Side-chain choices for a nanobody against shikimate kinase

How can a binder cover oily side chains while accommodating the charges beside them? This site on shikimate kinase from Microbacteriaceae poses that problem, mixing phenylalanines, leucine and proline with acids and arginines on a largely helical surface.

Target sequence: MSASPITEPIVFIGPMASGKSSIGRRVAKQLGVPFVDSDKVFVAEHGVIADYFTSHGEQAFRDREADVVEALLLQSRADLASGQPSVIALGGGAIVSERTRANLADAHIVLVMTTEEAVLGRSNLSSRPLLANDPGAWSRILAERLPLYKQLASATFDTSRLPKDQIANSITAWVEAGCQPDESSTRRNGHDRINA

Starting nanobody: EVQVVESGGGLVQPGGSLRLSCAASGFTFNPRSDYIAWYRQAPGNQHERVAIITGDGSTKYPDSVKGRFTISRDNAKNTGYLQMNSLKSEDTAVYYCARILFELGSSDFLRYWGQGTQVTVSS

Co-folded model of the target and the binder:
Amino acid sequence: MSASPITEPIVFIGPMASGKSSIGRRVAKQLGVPFVDSDKVFVAEHGVIADYFTSHGEQAFRDREADVVEALLLQSRADLASGQPSVIALGGGAIVSERTRANLADAHIVLVMTTEEAVLGRSNLSSRPLLANDPGAWSRILAERLPLYKQLASATFDTSRLPKDQIANSITAWVEAGCQPDESSTRRNGHDRINA
Amino acid sequence: EVQVVESGGGLVQPGGSLRLSCAASGFTFNPRSDYIAWYRQAPGNQHERVAIITGDGSTKYPDSVKGRFTISRDNAKNTGYLQMNSLKSEDTAVYYCARILFELGSSDFLRYWGQGTQVTVSS
């Protein structure tokens, strides 16, 4: 594609059912680069997550998850020179690991947010057992993780009010403009235009 | 209100048996997504997982209880069980049932603790 301003790996984070993998895949396609999902890589390498947790426990699971994320970051960084850095989507719990948060320090982090109302109103609940069994779990998990998401985010996009294609277009434009931290980042310079 | 409630604890002599129950309240255990586990905590210690059962009935135990404890579930009764045999004084602890709810194909899960039931093994 045209000259790409991608200088570090682009990583999507966010709560379950926010659309981060779907939107990340669309953004990767628009940028002409590969897309990977860390949960799917974990499953391919280690098997079903619930089985891994059952056999080895939670800490072992988080350690192997951090190994997967670190390897994906290293590969995407290595592929910068070829213009083919993978866009990476992380499982919602991956950022619980301090090791993973440290490894994300230099990446361009896209936080994909939504609301409980939007999730419950649009979700295929048969594919989302947490939401089907305990709708309030989404908000409780988010409340625990939100400080970590905010600490990491370079830019935040909300899928609750716009179609996914429009959100993907906005993120791609943000990448092409150089991944500058937005108002939600701790590195905010000057006042942004508020009107959209 | 979604919760799990333990019952069946009490005082028992060494070598005795107890059966703990874990009843779901406000929800039905889903065999595909709900796992049931038992943890115990003695004063001053961290929680130790003593049993876990998957929806399809696969089980795991640490060496400290393997062969003496058996976890089971009856999805029709919406209840999990821990059969504890050949109890030792070292088994004295508060026992907690945990519902573990996994999101399929995801690193997300949630753990719901019961309030605990005391098991005391003493002569």
């Amino acid at each position: 594609m045209s000259a790409s301003p991608i200088t570090e790996p682009i990583v999507f984070i966010g709560p379950m059912a926010s659309g981060k993998s779907s939107i990340g895949r669309r953004v990767a396609k628009q940028l002409g680069v590969p897309f990977v999902d860390s949960d799917k890589v974990f499953v391919a390498e280690h098997g079903v997550i619930a089985d891994y947790f059952t056999s080895h426990g939670e800490q072992a699971f988080r350690d192997r998850e951090a190994d997967v994320v670190e390897a994906l970051l290293l590969q995407s960084r290595a592929d910068l020179a070829s213009g083919q850095p993978s866009v990476i989507a992380l499982g919602g719990g991956a950022i619980v690991s301090e090791r993973t948060r440290a490894n994300l320090a230099d990446a361009h982090i896209v936080l994909v947010m939504t609301t409980e109302e939007a999730v419950l109103g649009r979700s295929n609940l048969s594919s989302r057992p947490l939401l089907a069994n305990d709708p309030g779990a989404w908000s409780r998990i988010l409340a625990e993780r939100l400080p970590l998401y905010k600490q990491l985010a370079s830019a935040t996009f909300d899928t609750s009010r716009l179609p996914k294609d429009q959100i993907a277009n906005s993120i791609t434009a943000w990448v092409e403009a150089g991944c500058q931290p937005d108002e939600s980042s701790t590195r905010r310079n000057g006042h942004d235009r508020i009107n959209a | 209100e979604v919760q799990v409630v333990e019952s069946g604890g009490g005082l028992v002599q060494p070598g005795g048996s107890l059966r703990l129950s874990c009843a779901a309240s406000g929800f039905t255990f889903n065999p595909r997504s709900d796992y049931i586990a038992w943890y115990r905590q003695a004063p001053g210690n961290q929680h130790e997982r003593v049993a876990i059962i998957t929806g399809d009935g696969s089980t795991k135990y640490p060496d400290s209880v393997k062969g003496r404890f058996t976890i089971s579930r009856d999805n029709a009764k919406n209840t999990g069980y821990l059969q504890m045999n050949s109890l030792k004084s070292e088994d004295t602890a508060v026992y907690y049932c945990a519902r573990i709810l996994f999101e399929l194909g995801s690193s997300d899960f949630l753990r719901y603790w019961g309030q605990g039931t005391q098991v005391t093994v003493s002569s």

All structures and outcomes here are computed predictions, judged at the interface, rather than measurements. Numbering runs sequentially along each chain, without an antibody scheme. Each step alters the incumbent, the best design so far.

What happens with I100W, which enlarges a CDR3 isoleucine resting against the target's F53?

Result: The variant underperforms in silico and is set aside. No reliable binding arrangement emerges, so crowding by tryptophan is only a guess.

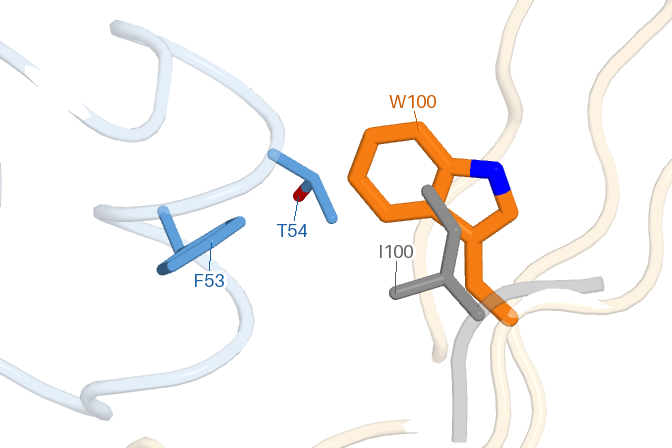
I100W near target F53 and T54, with the old side chain gray, the new one orange and target residues blue. Throughout, dashed lines are the polar contacts of just the one model drawn; the discussion ignores those that don't recur across predictions.

In CDR1, S33 touches target P129, while R99 in CDR3 hydrogen-bonds to target N133. How does S33A+R99Y fare?

Result: Computed binding goes down. The complex cannot be modelled with confidence, and neither change can be blamed alone.

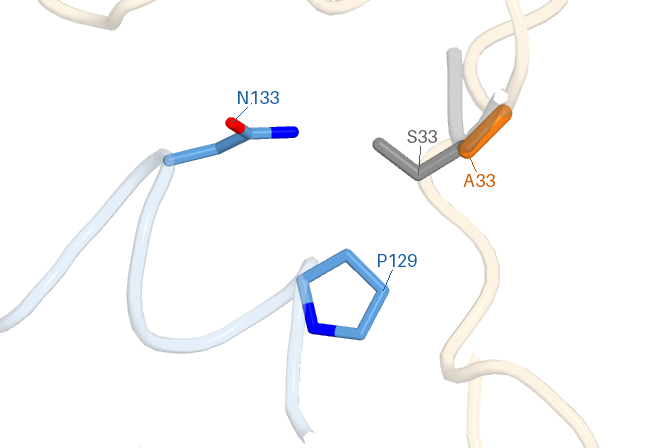
S33A, shown with target P129 and N133.

I52 in CDR2 lies against target F53 and T54. What does I52Q, introducing an amide, do there?

Result: It brings a large predicted loss, with no dependable placement of the nanobody. Plausibly, a polar amide is a poor substitute for branched hydrocarbon beside a phenyl ring.

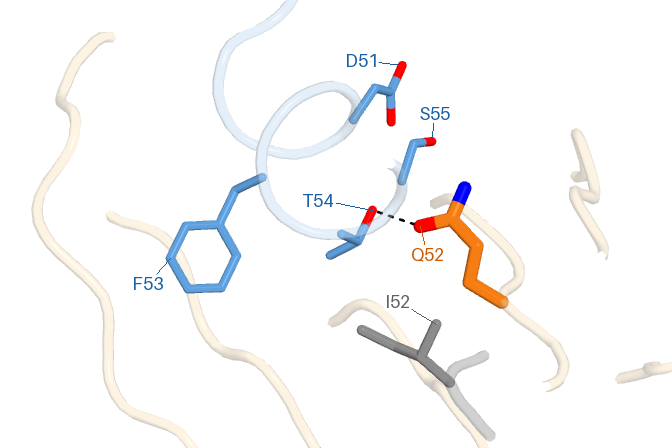
I52Q with target D51, F53, T54 and S55.

L101 in CDR3 touches target P129, L130 and N133. What follows from shortening it with L101V?

Result: This variant outperforms the start in silico and becomes the incumbent. Valine keeps target P129 and L130 but leaves N133. Elsewhere, binder R99 loses its hydrogen bond to N133, and binder F109 reaches target F61. The smaller residue may let the loop settle differently.

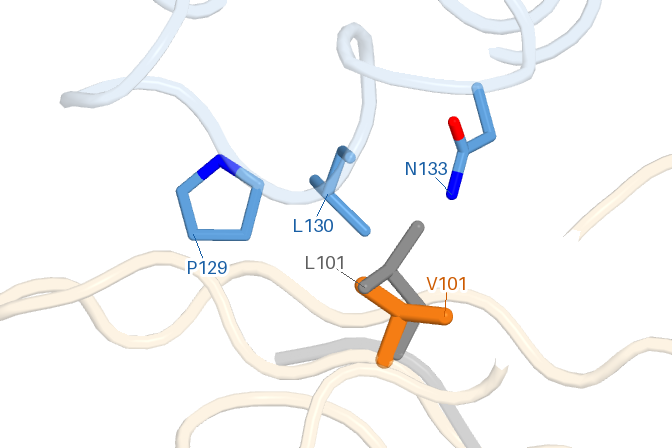
L101V beside target P129, L130 and N133.

Binder I100 contacts target F53, whereas S106, also in CDR3, only grazes target D39 and I49. What about I100P+S106D?

Result: The pair is predicted to be strongly deleterious, and its binding geometry is uncertain. Proline could distort the loop, aspartate could repel target D39, or both.

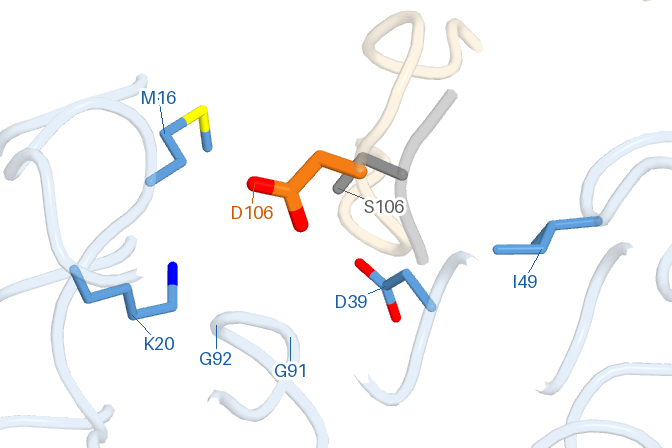
S106D with target K20, D39 and I49.

K60 in CDR2 leans on target T54 and S55. Does removing its charge with K60Q matter?

Result: The change is predicted to be neutral and is not kept. Glutamine touches the same residues, suggesting that the charge contributes little.

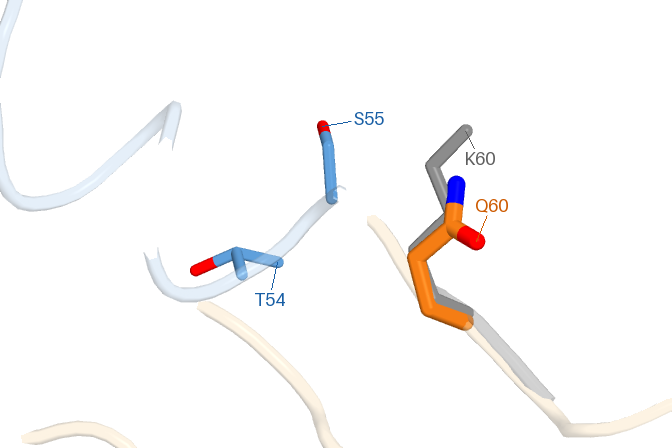
K60Q next to target T54 and S55.

What does S33T do by adding a methyl group where CDR1 meets target P129?

Result: Computed binding holds about level, so serine stays. Threonine preserves the proline contact, and its methyl apparently adds little.

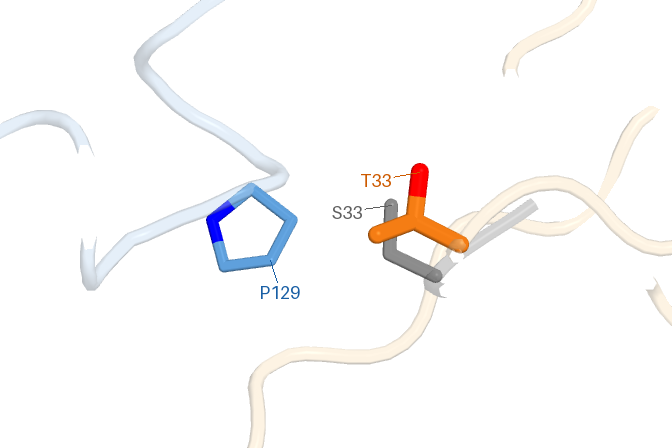
S33T beside target P129.

Y35 in CDR1 rests on target A50, and binder R99 now only brushes target N133. Where does Y35T+R99Y lead?

Result: It gives a poorer predicted binder. Threonine scarcely reaches target T54, and the new tyrosine finds no lasting partner. Losing cover over A50 may matter, but the changes are not separated. Added contacts, from binder D108 to target M16 and binder L110 to target L130 and A137, do not compensate.

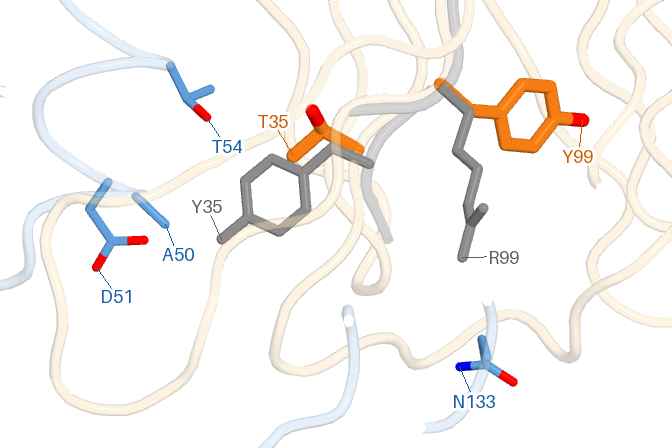
Y35T+R99Y with target A50, D51, T54 and N133.

Within CDR3, S107 hydrogen-bonds to target D39 and E65 and touches F61, while F109 nestles against target F53, E58 and F61. What comes of S107P+F109E?

Result: Computed binding falls sharply, leaving no trustworthy structure. Either change could be responsible, since proline cannot donate serine's hydrogen bonds and glutamate brings charge into an aromatic patch.

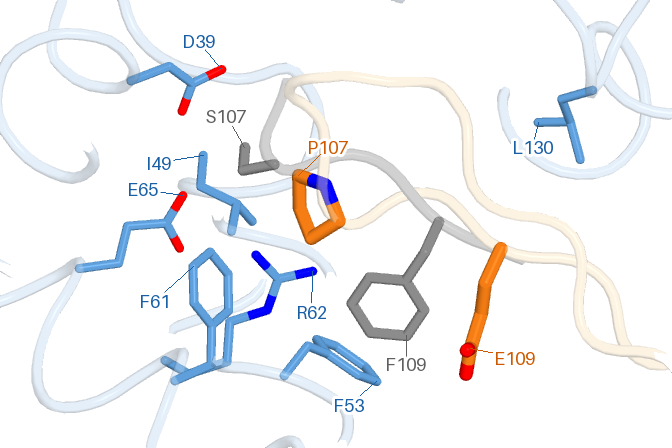
S107P+F109E among target D39, F53, F61, R62 and E65.

E103 in CDR3 forms a salt bridge with target R128 and touches target M16 and L130. How does the shorter acid of E103D compare?

Result: There is no clear predicted difference, and glutamate stays. Aspartate retains the bridge while giving up the other two contacts, which therefore seem dispensable.

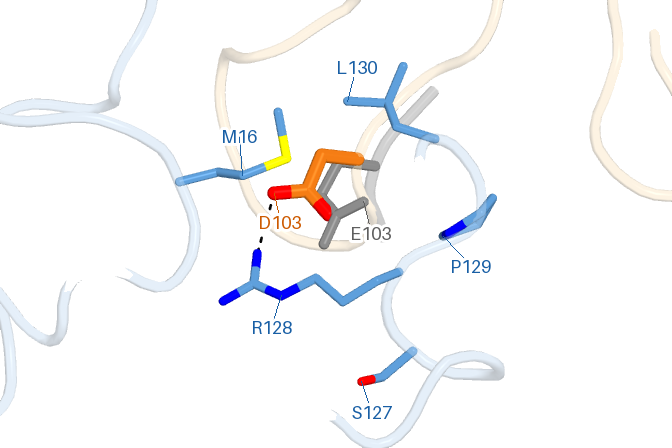
E103D with target M16, R128 and L130.

Binder S107 hydrogen-bonds to the target acids D39 and E65, and L110 in CDR3 now touches target I141. What if both turn positive, in S107K+L110R?

Result: The pair is about neutral in silico and is not adopted. Lysine touches target D39 without serine's hydrogen bonds, while arginine keeps target I141 and pairs with E144. Binder E103 loses its salt bridge, and binder Y112 its packing against target D134. Gains and losses may cancel.

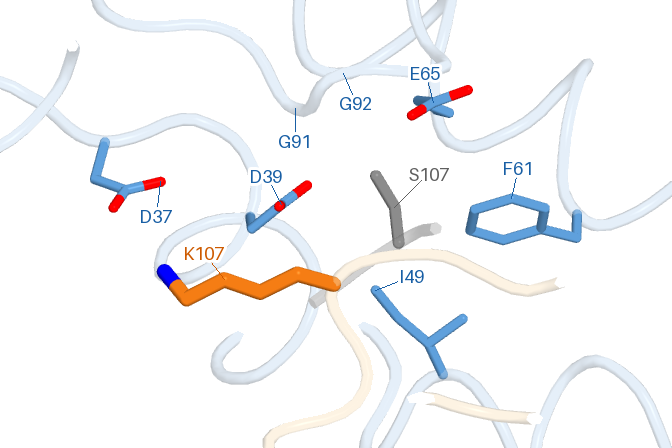
S107K near target D37, D39, F61 and E65.

Binder F109 meets target F53, E58 and F61, and R111 in CDR3 makes a salt bridge with that same E58. What is the effect of F109P+R111M?

Result: The variant underperforms by a wide margin in silico. Proline still touches both target rings, and methionine lies against target F53 and E58. Despite some new contacts elsewhere, binder V101 leaves target P129, binder E103 loses its bridge, and binder S107 loses its backbone hydrogen bond to target D39. This suggests a shifted loop, though neither change is isolated.

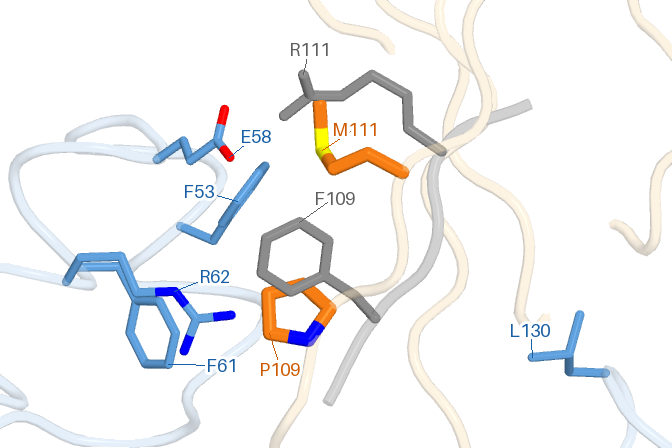
F109P+R111M with target F53, E58 and F61.

How does R111Y fare, replacing the arginine paired with target E58 by an uncharged aromatic residue?

Result: Computed binding goes up, and R111Y joins L101V in the incumbent. Tyrosine contacts target F53 and E58 and hydrogen-bonds to the latter, while binder F109 adds target R62. The likely advantage is that one side chain serves both the ring and the acid.

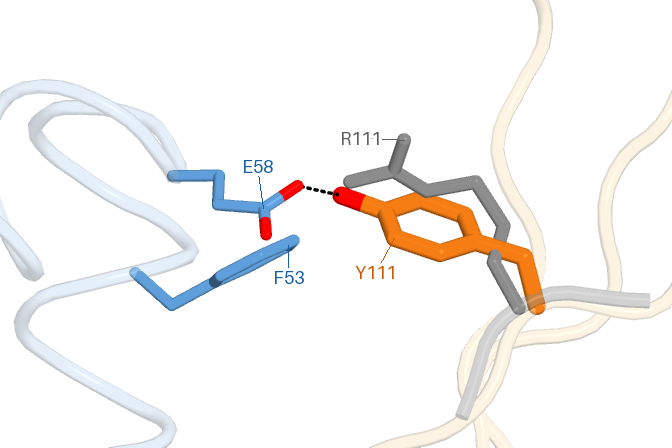
R111Y beside target F53 and E58.

Binder F109 now touches target F53, E58, F61 and R62. What does F109E do alone?

Result: The predicted loss is large. Glutamate forms a salt bridge with target R62 but sits near the like-charged E58 and abandons the aromatic packing. Binder E103 also loses its hydrogen bond to the backbone of target L130. One ion pair apparently cannot repay those costs.

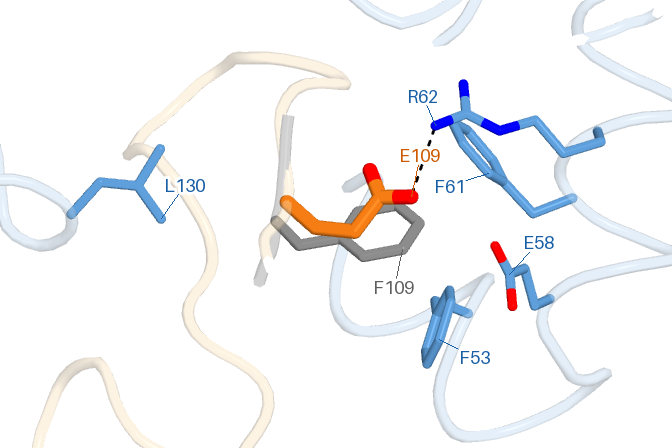
F109E among target F53, E58, F61 and R62.

Binder Y35 rests on target A50, and binder K60 on target T54. What happens with Y35R+K60N?

Result: A predicted gain makes this the incumbent. Arginine keeps target A50, adding a salt bridge to D51 and a hydrogen bond to target T54. Asparagine touches target S55, and the binder's framework residue V2 reaches target N133. Arginine's polar contacts offer a plausible explanation, but neither change is tested alone.

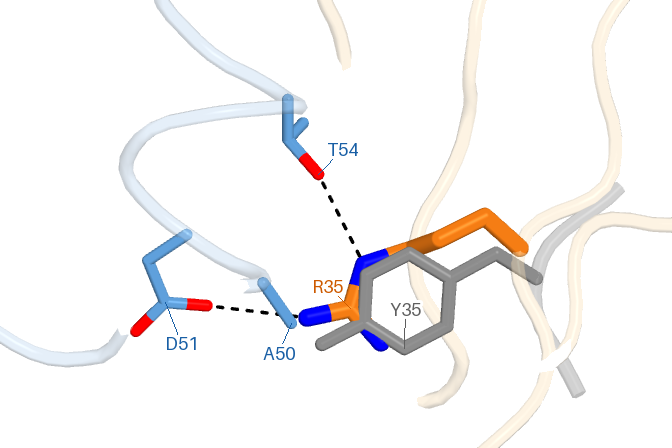
Y35R with target A50, D51 and T54.

Binder R35 engages target A50, D51 and T54, while Y112 in CDR3 touches and hydrogen-bonds to target D134. How does R35G+Y112L compare?

Result: It is a far poorer predicted binder. Neither new residue holds a steady contact, binder V2 and F27 leave target N133, and binder L104 leaves target P129. New contacts elsewhere, including a hydrogen bond from binder D34 to target N133, seem insufficient to replace two polar attachments.

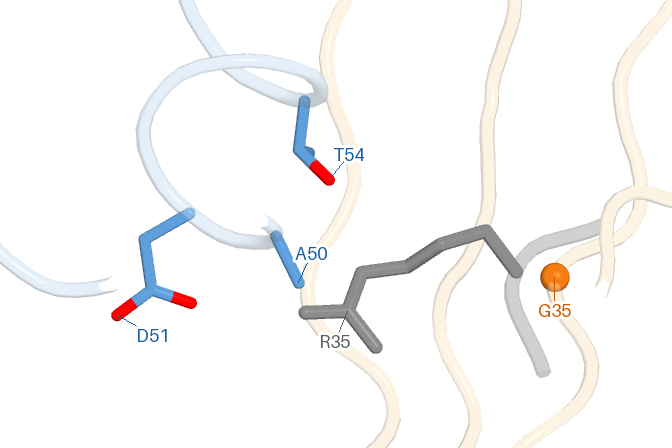
R35G with target A50, D51 and T54.

The best design in the series carries Y35R+K60N+L101V+R111Y. It far outperforms the start in silico, and its interface is confidently predicted.

Final sequence: EVQVVESGGGLVQPGGSLRLSCAASGFTFNPRSDRIAWYRQAPGNQHERVAIITGDGSTNYPDSVKGRFTISRDNAKNTGYLQMNSLKSEDTAVYYCARIVFELGSSDFLYYWGQGTQVTVSS

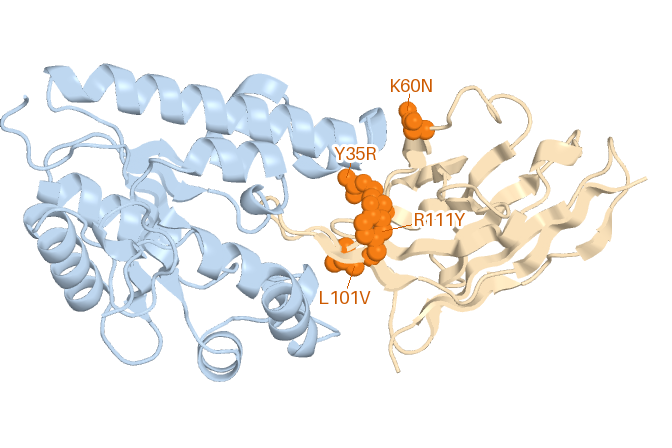
The whole final complex, with the target pale blue, the binder pale orange and side chains that differ from the start as orange spheres.

What, then, does this target want? The predictions favor hydrophobic cover around target F53, supplied by binder I52, I100, F102, F109 and Y111, with Y111 also offering a hydroxyl to target E58. Against target P129 and L130, they prefer valine to leucine at binder position 101.

Around that core, the favored design matches polar partners. Binder R35 pairs with target D51, binder E103 and D108 with target R128 and R145, binder S107 with target D39 and E65, and binder Y112 with target D134. The framework's R49 hydrogen-bonds to the target backbone. Binder positions 33, 60 and 103 tolerate modest substitutions.

The predictions argue against glutamine at binder position 52, tryptophan at 100 and an acid at 109. More tentatively, because these changes come in pairs, they disfavor proline at the CDR3 positions tried, tyrosine at 99, leucine at 112 and small residues at 35.